Mutating a minibinder against a DUF2147 domain-containing protein

The target was a DUF2147 domain-containing protein from Alphaproteobacteria.

Target sequence: MKCLGVLAAALMCLNAAWAAPAVSEPTATGLWEQVDDKTGQPESWFSIAEKDGVYTGTVVKMFQKPGDPPPESWRCTKCEGTEKNAPVLGLALIKGMKRNGLKYEDGTIMDPRNGNVWRALMQLSPDGKELEVRGYLRFEFAGRSQMWKRLPDTAMDPPKPAPPTKGQKK

Starting binder sequence: SEEDKEEKKLEKKYNKDLYKRVDRLAEVGKKLGYTKKGLMKFYQDDLIKLGEENGELSVDLIKKQLKKMDKLIKKVEKQ

Predicted starting complex, target first:
């Protein structure tokens, strides 16, 4: 039984075939929702894109809270360089992330409210549906994490017109 | 680079120094309800606040907080 390798090997091969199929290699590319940790309400959406091995996250939607001006009017007054006074919508807030499997490292996250640049780590879940985003000041132990949830790739698409329906004209 | 190596050495040192004090506070403050998890969260948040208020998280700010933790440890030990 133990070293009757033919039967035990066949059973182990069958068990291996069932136990661990190769995981599809998801990446952080796509659309992501950031929510308020206290209320569970959406705060913003990010589009993460890859070019030449570098991942960049652009804010593509922000949710207005009561009493705030419209998000399209928000500007990064505390940003530096070419981003100073730029509209916050469309800014690349996550920059320079390098992928190592499910980990993303060596990049930054900028907070457009105060212009502070955080060092960044991201950890993608094995099924690709959740992204832990950690911003830290200088050292990893001085940081905060959030869990972002993947959105459908179509979340920013305009709704399609309904086709005309014969017999439903009234 | 030599700056990157020095920065990693500083990170390792102060991470160790922080955890050592958190462990000690959890030990001596057990009757006060101190836990490693709660203390670690509290001091991580405090370091972030200090960095945000000062525009950077300097080694001097970290050292100052470690000294405050040492004083608290001594105070709790006397109870």
């Amino acid at each position: 039984m133990k070293c009757l390798g033919v039967l035990a090997a066949a059973l182990m091969c069958l068990n291996a075939a069932w136990a661990a199929p190769a995981v599809s290699e998801p990446t952080a590319t796509g659309l992501w929702e950031q929510v308020d940790d206290k209320t569970g309400q959406p705060e913003s959406w990010f589009s993460i894109a890859e070019k030449d091995g570098v991942y960049t996250g652009t804010v593509v939607k922000m949710f207005q809270k009561p009493g705030d001006p419209p998000p399209e009017s928000w500007r990064c007054t505390k940003c530096e360089g070419t981003e100073k006074n730029a509209p916050v919508l469309g800014l690349a807030l996550i920059k320079g992330m390098k992928r190592n499997g499910l980990k993303y490292e060596d990049g930054t996250i900028m907070d457009p409210r105060n212009g502070n640049v955080w060092r960044a780590l991201m950890q993608l879940s094995p099924d690709g549906k959740e992204l832990e985003v950690r911003g830290y000041l200088r050292f990893e132990f001085a940081g905060r994490s959030q869990m972002w949830k993947r959105l459908p790739d179509t979340a920013m698409d305009p709704p399609k017109p309904a086709p005309p329906t014969k017999g439903q004209k009234k | 680079s030599e700056e990157d190596k020095e920065e990693k050495k500083l990170e390792k040192k102060y991470n160790k120094d922080l955890y050592k004090r958190v462990d000690r506070l959890a030990e001596v403050g057990k009757k006060l309800g101190y836990t490693k998890k709660g203390l670690m969260k509290f001091y991580q948040d405090d370091l972030i606040k200090l960095g945000e208020e000062n525009g950077e998280l300097s080694v001097d700010l970290i050292k100052k907080q470690l000294k405050k933790m040492d004083k608290l440890i001594k105070k709790v030990e006397k109870q």

All structures and binding effects here are model predictions, and experiments might show something different.

The first step changed the binder's Tyr14 to Leu, Leu57 to Tyr and Ser58 to Phe. Following these mutations, the binder was predicted to bind less tightly. Position 14, in helix 1, traded the target's Phe141 for Phe139, and the new Phe58 lay against the target's Leu137, Phe139 and Ala142. However, the binder shifted, and position 57, in a loop, lost its backbone hydrogen bond to the target's Arg138. No single mutation could be blamed, and the starting design remained the working design.

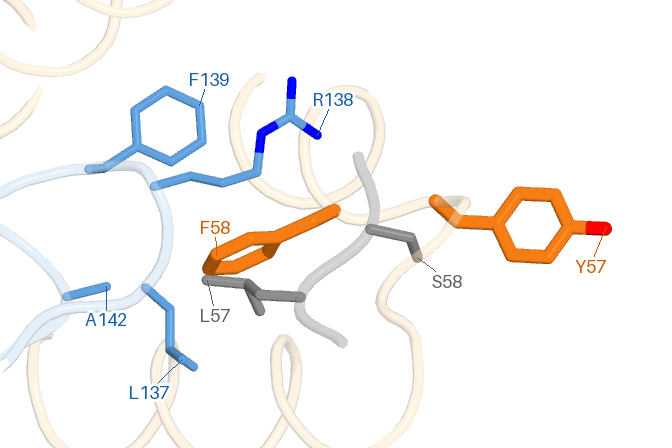
Ser58 to Phe and Leu57 to Tyr near the target's Leu137, Arg138, Phe139 and Ala142, with old side chains gray, new ones orange and target residues blue. Only one of the repeated predictions is pictured each time, with dashes for its possible hydrogen bonds; the text goes by what most predictions agree on, which may be fewer bonds.

Next, the binder's Leu57 was changed to Gly. The variant's predicted grip was far looser than before, and it had no reliable bound structure. Glycine can still make a backbone hydrogen bond, so leucine's shape may have helped hold the loop against the target's Arg138.

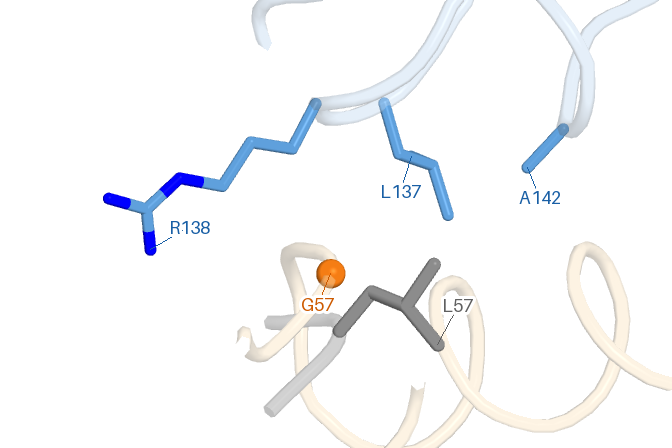
Leu57 to Gly near the target's Leu137, Arg138 and Ala142.

Glu52 to Asp, in the binder's helix 2, was set against the working design, and its computed binding was inferior. Glutamate had only grazed the target's Asn116, Trp118 and Leu137, while the shorter aspartate formed a hydrogen bond to Asn116. That new bond did not explain the decline.

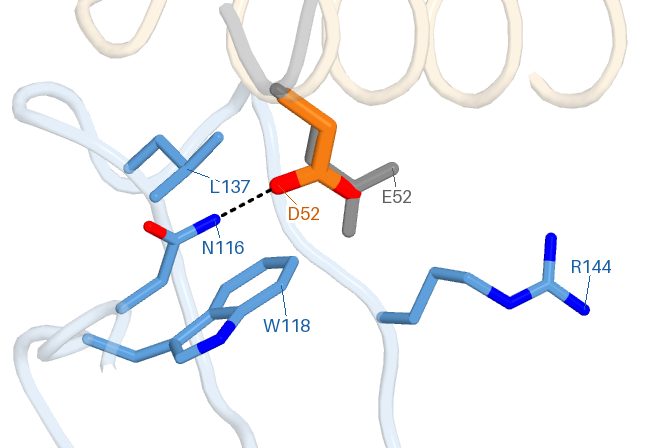
Glu52 to Asp near the target's Asn116, Trp118, Leu137 and Arg144.

The next step combined Glu11 to Arg, Leu18 to Arg and Leu57 to Ile. With these mutations, the binder was expected to bind far less tightly, and it could not be placed with confidence. The binder's Leu18 had rested on the target's Phe141, so a charge there may have been costly, though the mutations were not separated.

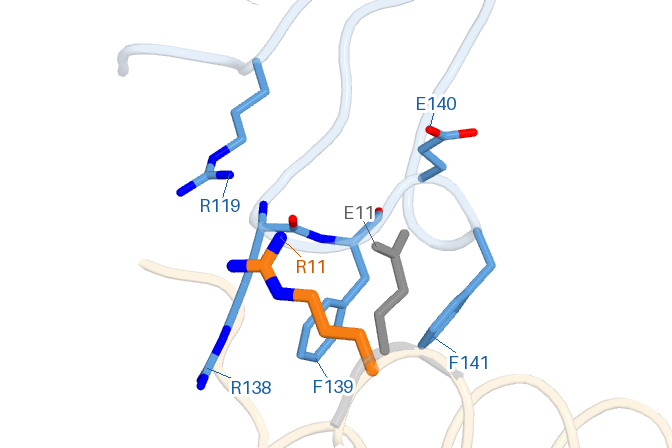
Glu11 to Arg, overlaid on the earlier pose, near the target's Arg119 and Arg138 through Phe141.

Glu11 to Arg was then paired with Ile48 to Leu and Leu57 to Arg. The modelled grip was far looser, with no dependable binding position. The binder's Ile48 had fitted against the target's Trp118, Ala142, Gly143 and Arg144, and leucine branches differently. An arginine at 57 would also sit near the target's positive Arg138. Either could have contributed.

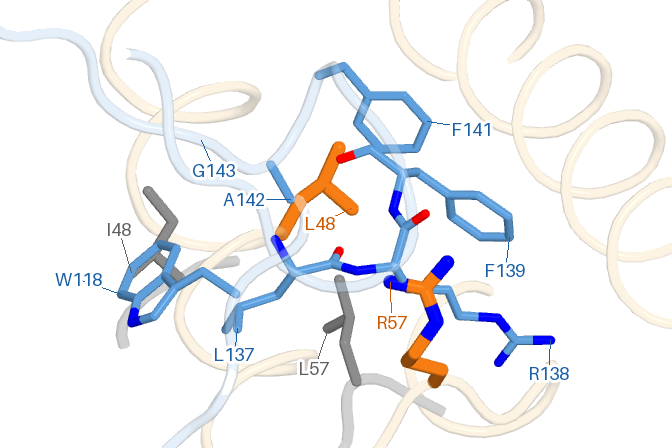
Ile48 to Leu and Leu57 to Arg, overlaid on the earlier pose, near the target's Trp118, Leu137, Arg138 and Ala142.

Glu11 to Arg alone was compared with the working design, and its predicted binding was superior. Glutamate had touched the target's Phe139 and Phe141 and bonded to the backbone of Glu140, but it lay near that residue's negative charge. Arginine instead lay along the target's Arg119, Arg138 and Phe139, despite sharing Arg119's charge. Meanwhile, the binder's Asn15 gained hydrogen bonds to the backbone of the target's Glu140 and Phe141, and this rearrangement may have mattered more than charge. The variant became the working design, and it suggested that the accompanying mutations had caused the losses in the previous two steps.

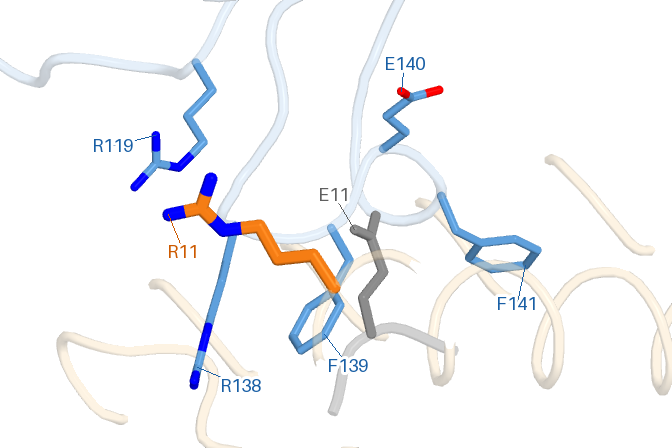
Glu11 to Arg near the target's Arg119 and Arg138 through Phe141.

Following Asn15 to Asp, in helix 1, the binder was predicted to bind more tightly. Aspartate kept the hydrogen bonds to the backbone of the target's Glu140 and Phe141 and added contact with Phe139, while the binder's Lys8 gained a salt bridge to the target's Asp106. A carboxylate accepts hydrogen bonds well from backbone NH groups, which probably outweighed the nearby charge of Glu140. Asp15 was carried forward.

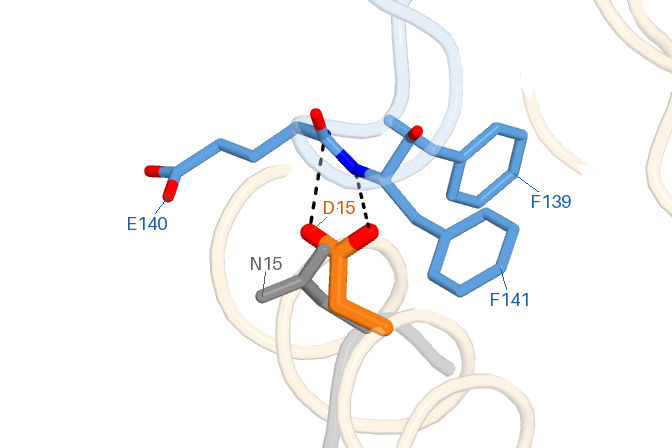
Asn15 to Asp near the target's Phe139, Glu140 and Phe141.

The computed grip of the Tyr43 to Asp variant was far looser than before, and no convincing complex emerged. The binder's Tyr43, in helix 2, had packed against the target's Phe141. A short, charged side chain probably left that ring without part of its nonpolar cover.

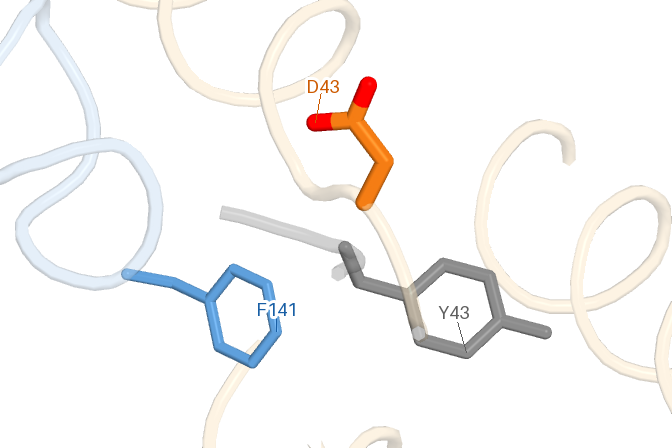
Tyr43 to Asp, overlaid on the earlier pose, near the target's Phe141.

Asp15 to Gln was set against the working design, and its modelled binding was far inferior, with the binder's placement uncertain. Both aspartate and asparagine had bonded to the target's backbone at Glu140 and Phe141. Glutamine is one carbon longer, which suggested that this site required a short reach.

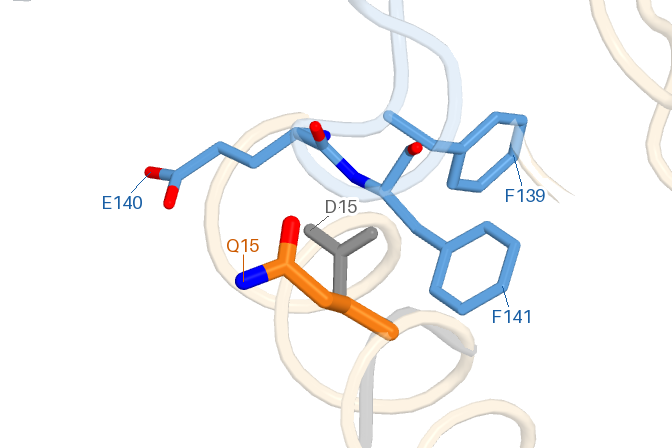
Asp15 to Gln, overlaid on the earlier pose, near the target's Phe139, Glu140 and Phe141.

After Leu57 was changed to Phe, the binder was expected to bind far less tightly. Phenylalanine kept leucine's backbone hydrogen bond to the target's Arg138 and its contact with Phe139, and also pressed against Leu137, Arg138 and Ala142. These contacts did not account for the loss. Together with the glycine result, it hinted that leucine's particular size suited the loop.

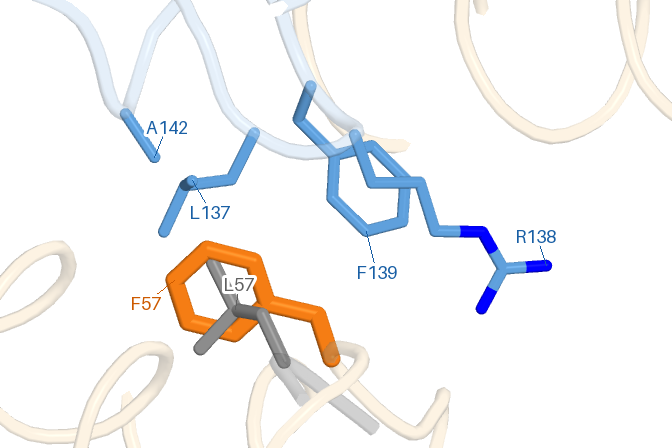
Leu57 to Phe near the target's Leu137, Arg138, Phe139 and Ala142.

Glu52 to Asp was tried again, now in a binder carrying Arg11 and Asp15. Its predicted grip was far looser than the working design's. Glutamate's faint contacts with the target gave way to no lasting ones, and the binder's Ile48 lost touch with the target's Trp118 and Gly143. Shortening this peripheral residue may have unsettled the neighboring packing.

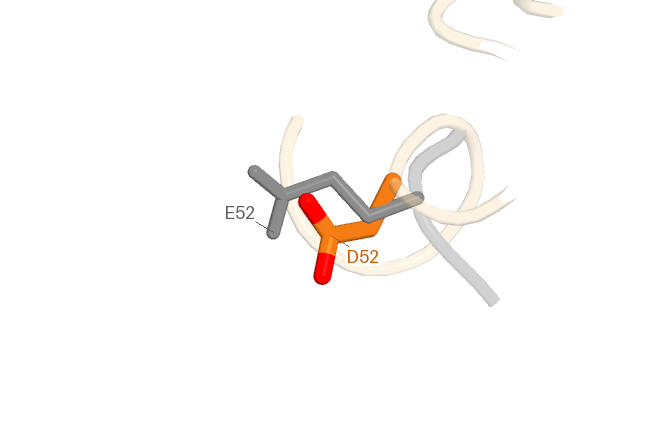
Glu52 to Asp, with the old binder overlaid on the new pose and no target residue close enough to be drawn.

A variant with Arg11 to Asn, Val59 to Asn and Ile62 to Lys was compared with the working design, and its computed binding was far inferior. Its position on the target was unresolved. The binder's Arg11 and Ile62 had both packed on the target's Phe139, and Val59, in helix 3 with Ile62, had brushed it. Together, the replacements probably stripped that ring of nonpolar contact.

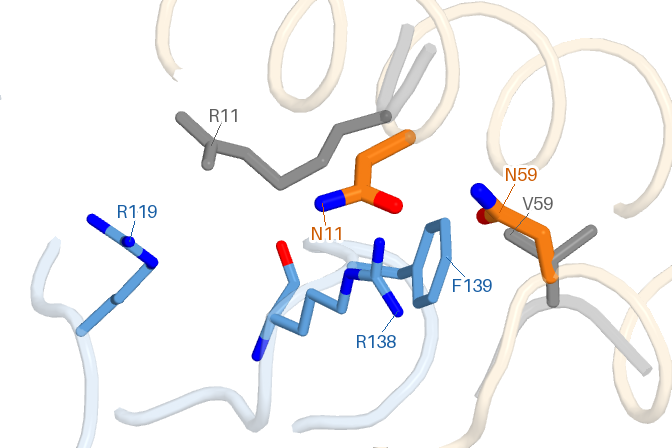
Arg11 to Asn and Val59 to Asn, overlaid on the earlier pose, near the target's Arg119, Arg138 and Phe139.

Following Arg11 to Glu, Gln44 to Ser and Ile62 to Val, the binder was predicted to bind more tightly. The restored Glu11 now formed salt bridges with the target's Arg119 and Arg138, whereas in the starting design it had lain near Glu140. With Asp15 bonded to that stretch of backbone, glutamate may have been better placed to use its charge. The binder's Ser44 gave up glutamine's packing on the target's Phe141 but kept the hydrogen bond to its backbone, and Val62 still touched Phe139. Their individual effects were unknown, and all three mutations entered the working design.

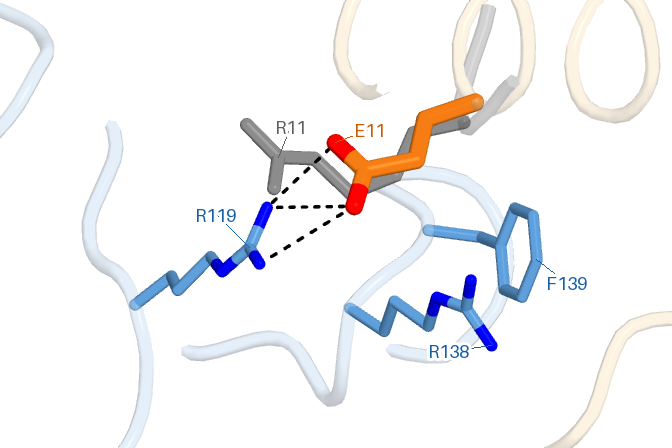
Arg11 to Glu near the target's Arg119, Arg138 and Phe139.

The Leu18 to Tyr variant's modelled grip was looser than before. Tyrosine still met the target's Phe141, as the binder's Tyr14 and Val62 now also did. However, Glu11 lost its salt bridge to the target's Arg138, and Asp15 lost contact with Phe139. The larger side chain may have displaced helix 1.

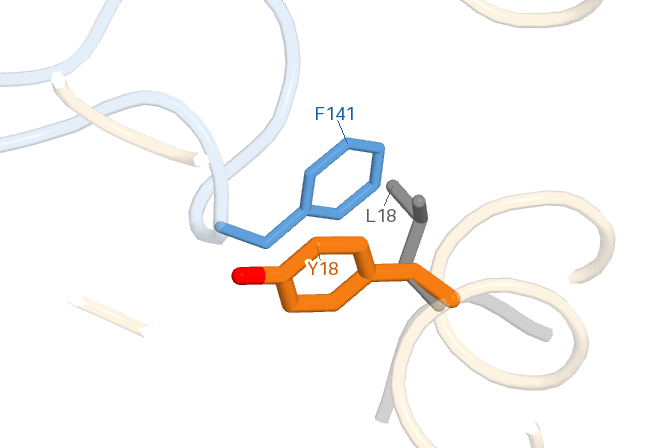
Leu18 to Tyr near the target's Phe141.

Glu7 to Tyr, in helix 1, was set against the working design, and its predicted binding was inferior. Glutamate had formed a salt bridge with the target's Arg138, which tyrosine hardly reached. Losing that charge pair was the likely cost.

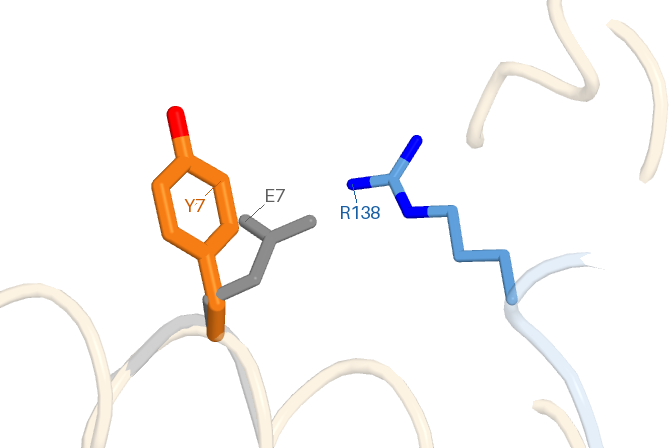
Glu7 to Tyr near the target's Arg138.

With Glu52 changed to Phe, the binder was expected to bind about as tightly as the working design. The ring turned marginal contacts into packing against the target's Asn116, Trp118 and Leu137, but the binder's Leu57 lost its own contact with Leu137. Gain and loss may have canceled, and Glu52 was retained.

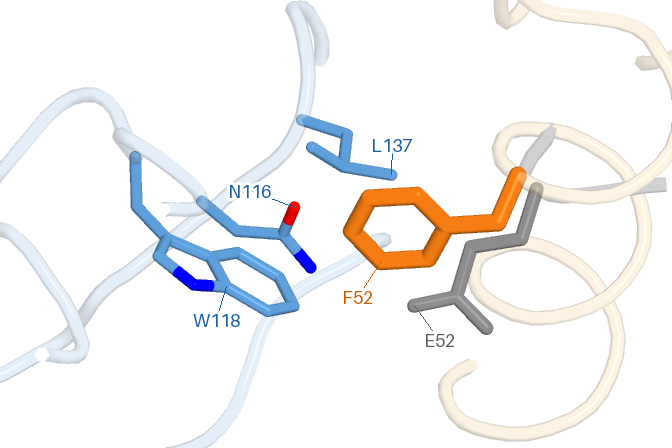
Glu52 to Phe near the target's Asn116, Trp118 and Leu137.

Another step combined Tyr14 to Phe, Tyr43 to Ile and Leu47 to Tyr. The computed grip was far looser than before. The binder's Phe14 still met the target's Phe139, and Tyr47 still met Phe141 and Ala142, but Ile43 no longer reached Phe141 and Leu57 came away from Leu137. The gap at 43 echoed the aspartate result, although the other mutations could have shared the blame.

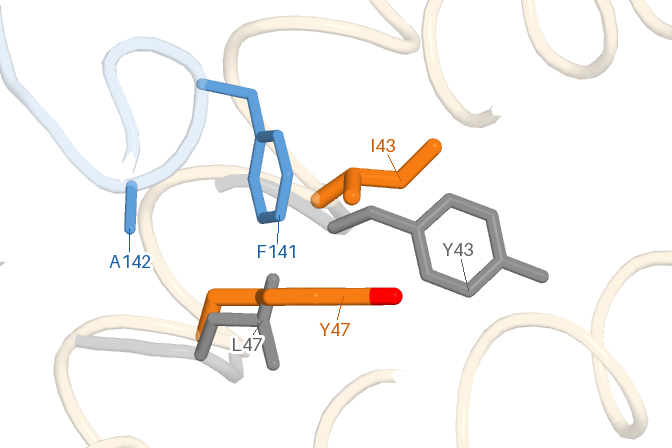
Leu47 to Tyr and Tyr43 to Ile near the target's Phe141 and Ala142.

Leu47 to His, in helix 2, was compared with the working design, and its predicted binding was far inferior, with no trustworthy docked arrangement. Leucine had packed against the target's Phe141 and Ala142. A rigid, more polar ring was probably a poor match for that nonpolar surface.

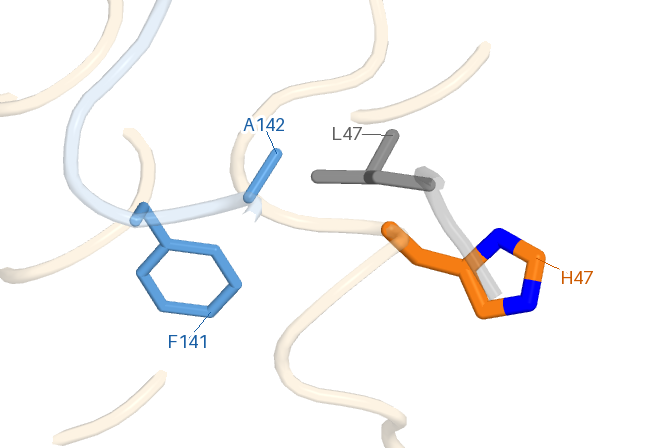
Leu47 to His, overlaid on the earlier pose, near the target's Phe141 and Ala142.

The best design overall came from the step combining Arg11 to Glu, Gln44 to Ser and Ile62 to Val. With position 11 back at glutamate, it differed from the start by Asn15 to Asp, Gln44 to Ser and Ile62 to Val. It was predicted to bind far better than the starting design, through a confidently modelled interface.

Final binder sequence: SEEDKEEKKLEKKYDKDLYKRVDRLAEVGKKLGYTKKGLMKFYSDDLIKLGEENGELSVDLVKKQLKKMDKLIKKVEKQ

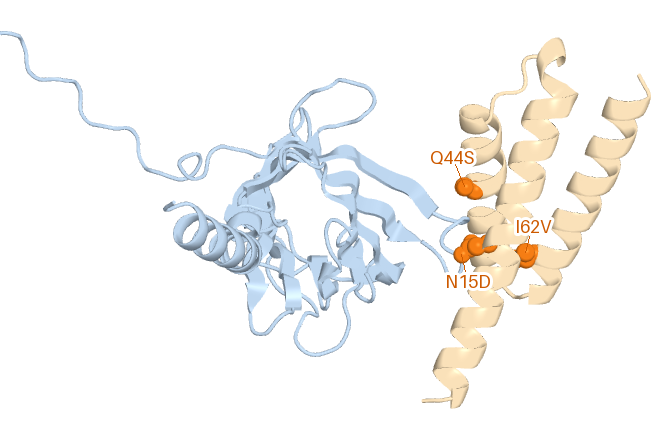
The whole final complex, with the target pale blue, the binder pale orange and side chains that differ from the start as orange spheres.

The predictions favored a binder that enclosed the target's loop from Leu137 to Ala142 with nonpolar side chains of well-matched size. The binder's Leu18, Tyr19, Val22, Met40, Tyr43 and Leu47 surrounded the target's Phe141, while Glu11, Tyr14, Asp15, Leu57 and Val62 covered Phe139. The binder's Ile48 extended the packing to the target's Trp118.

Polar contacts with the same loop came from a short acceptor at binder position 15, preferably aspartate, and from hydrogen bonds made by Ser44 and the backbone of Leu57. Around them, the favored design paired opposite charges: the binder's Glu7 with the target's Arg138, Glu11 with Arg119 and Arg138, Asp45 with Arg144, and Lys8 with Asp106. The preferred charge at position 11 appeared to depend on the surrounding residues.

The predictions disfavored aspartate at binder positions 43 and 52, histidine at 47, a longer side chain at 15 and loss of the acid at 7. They also disfavored glycine at 57 and aromatic rings in place of Leu18 or Leu57, even where the larger residue touched more of the target.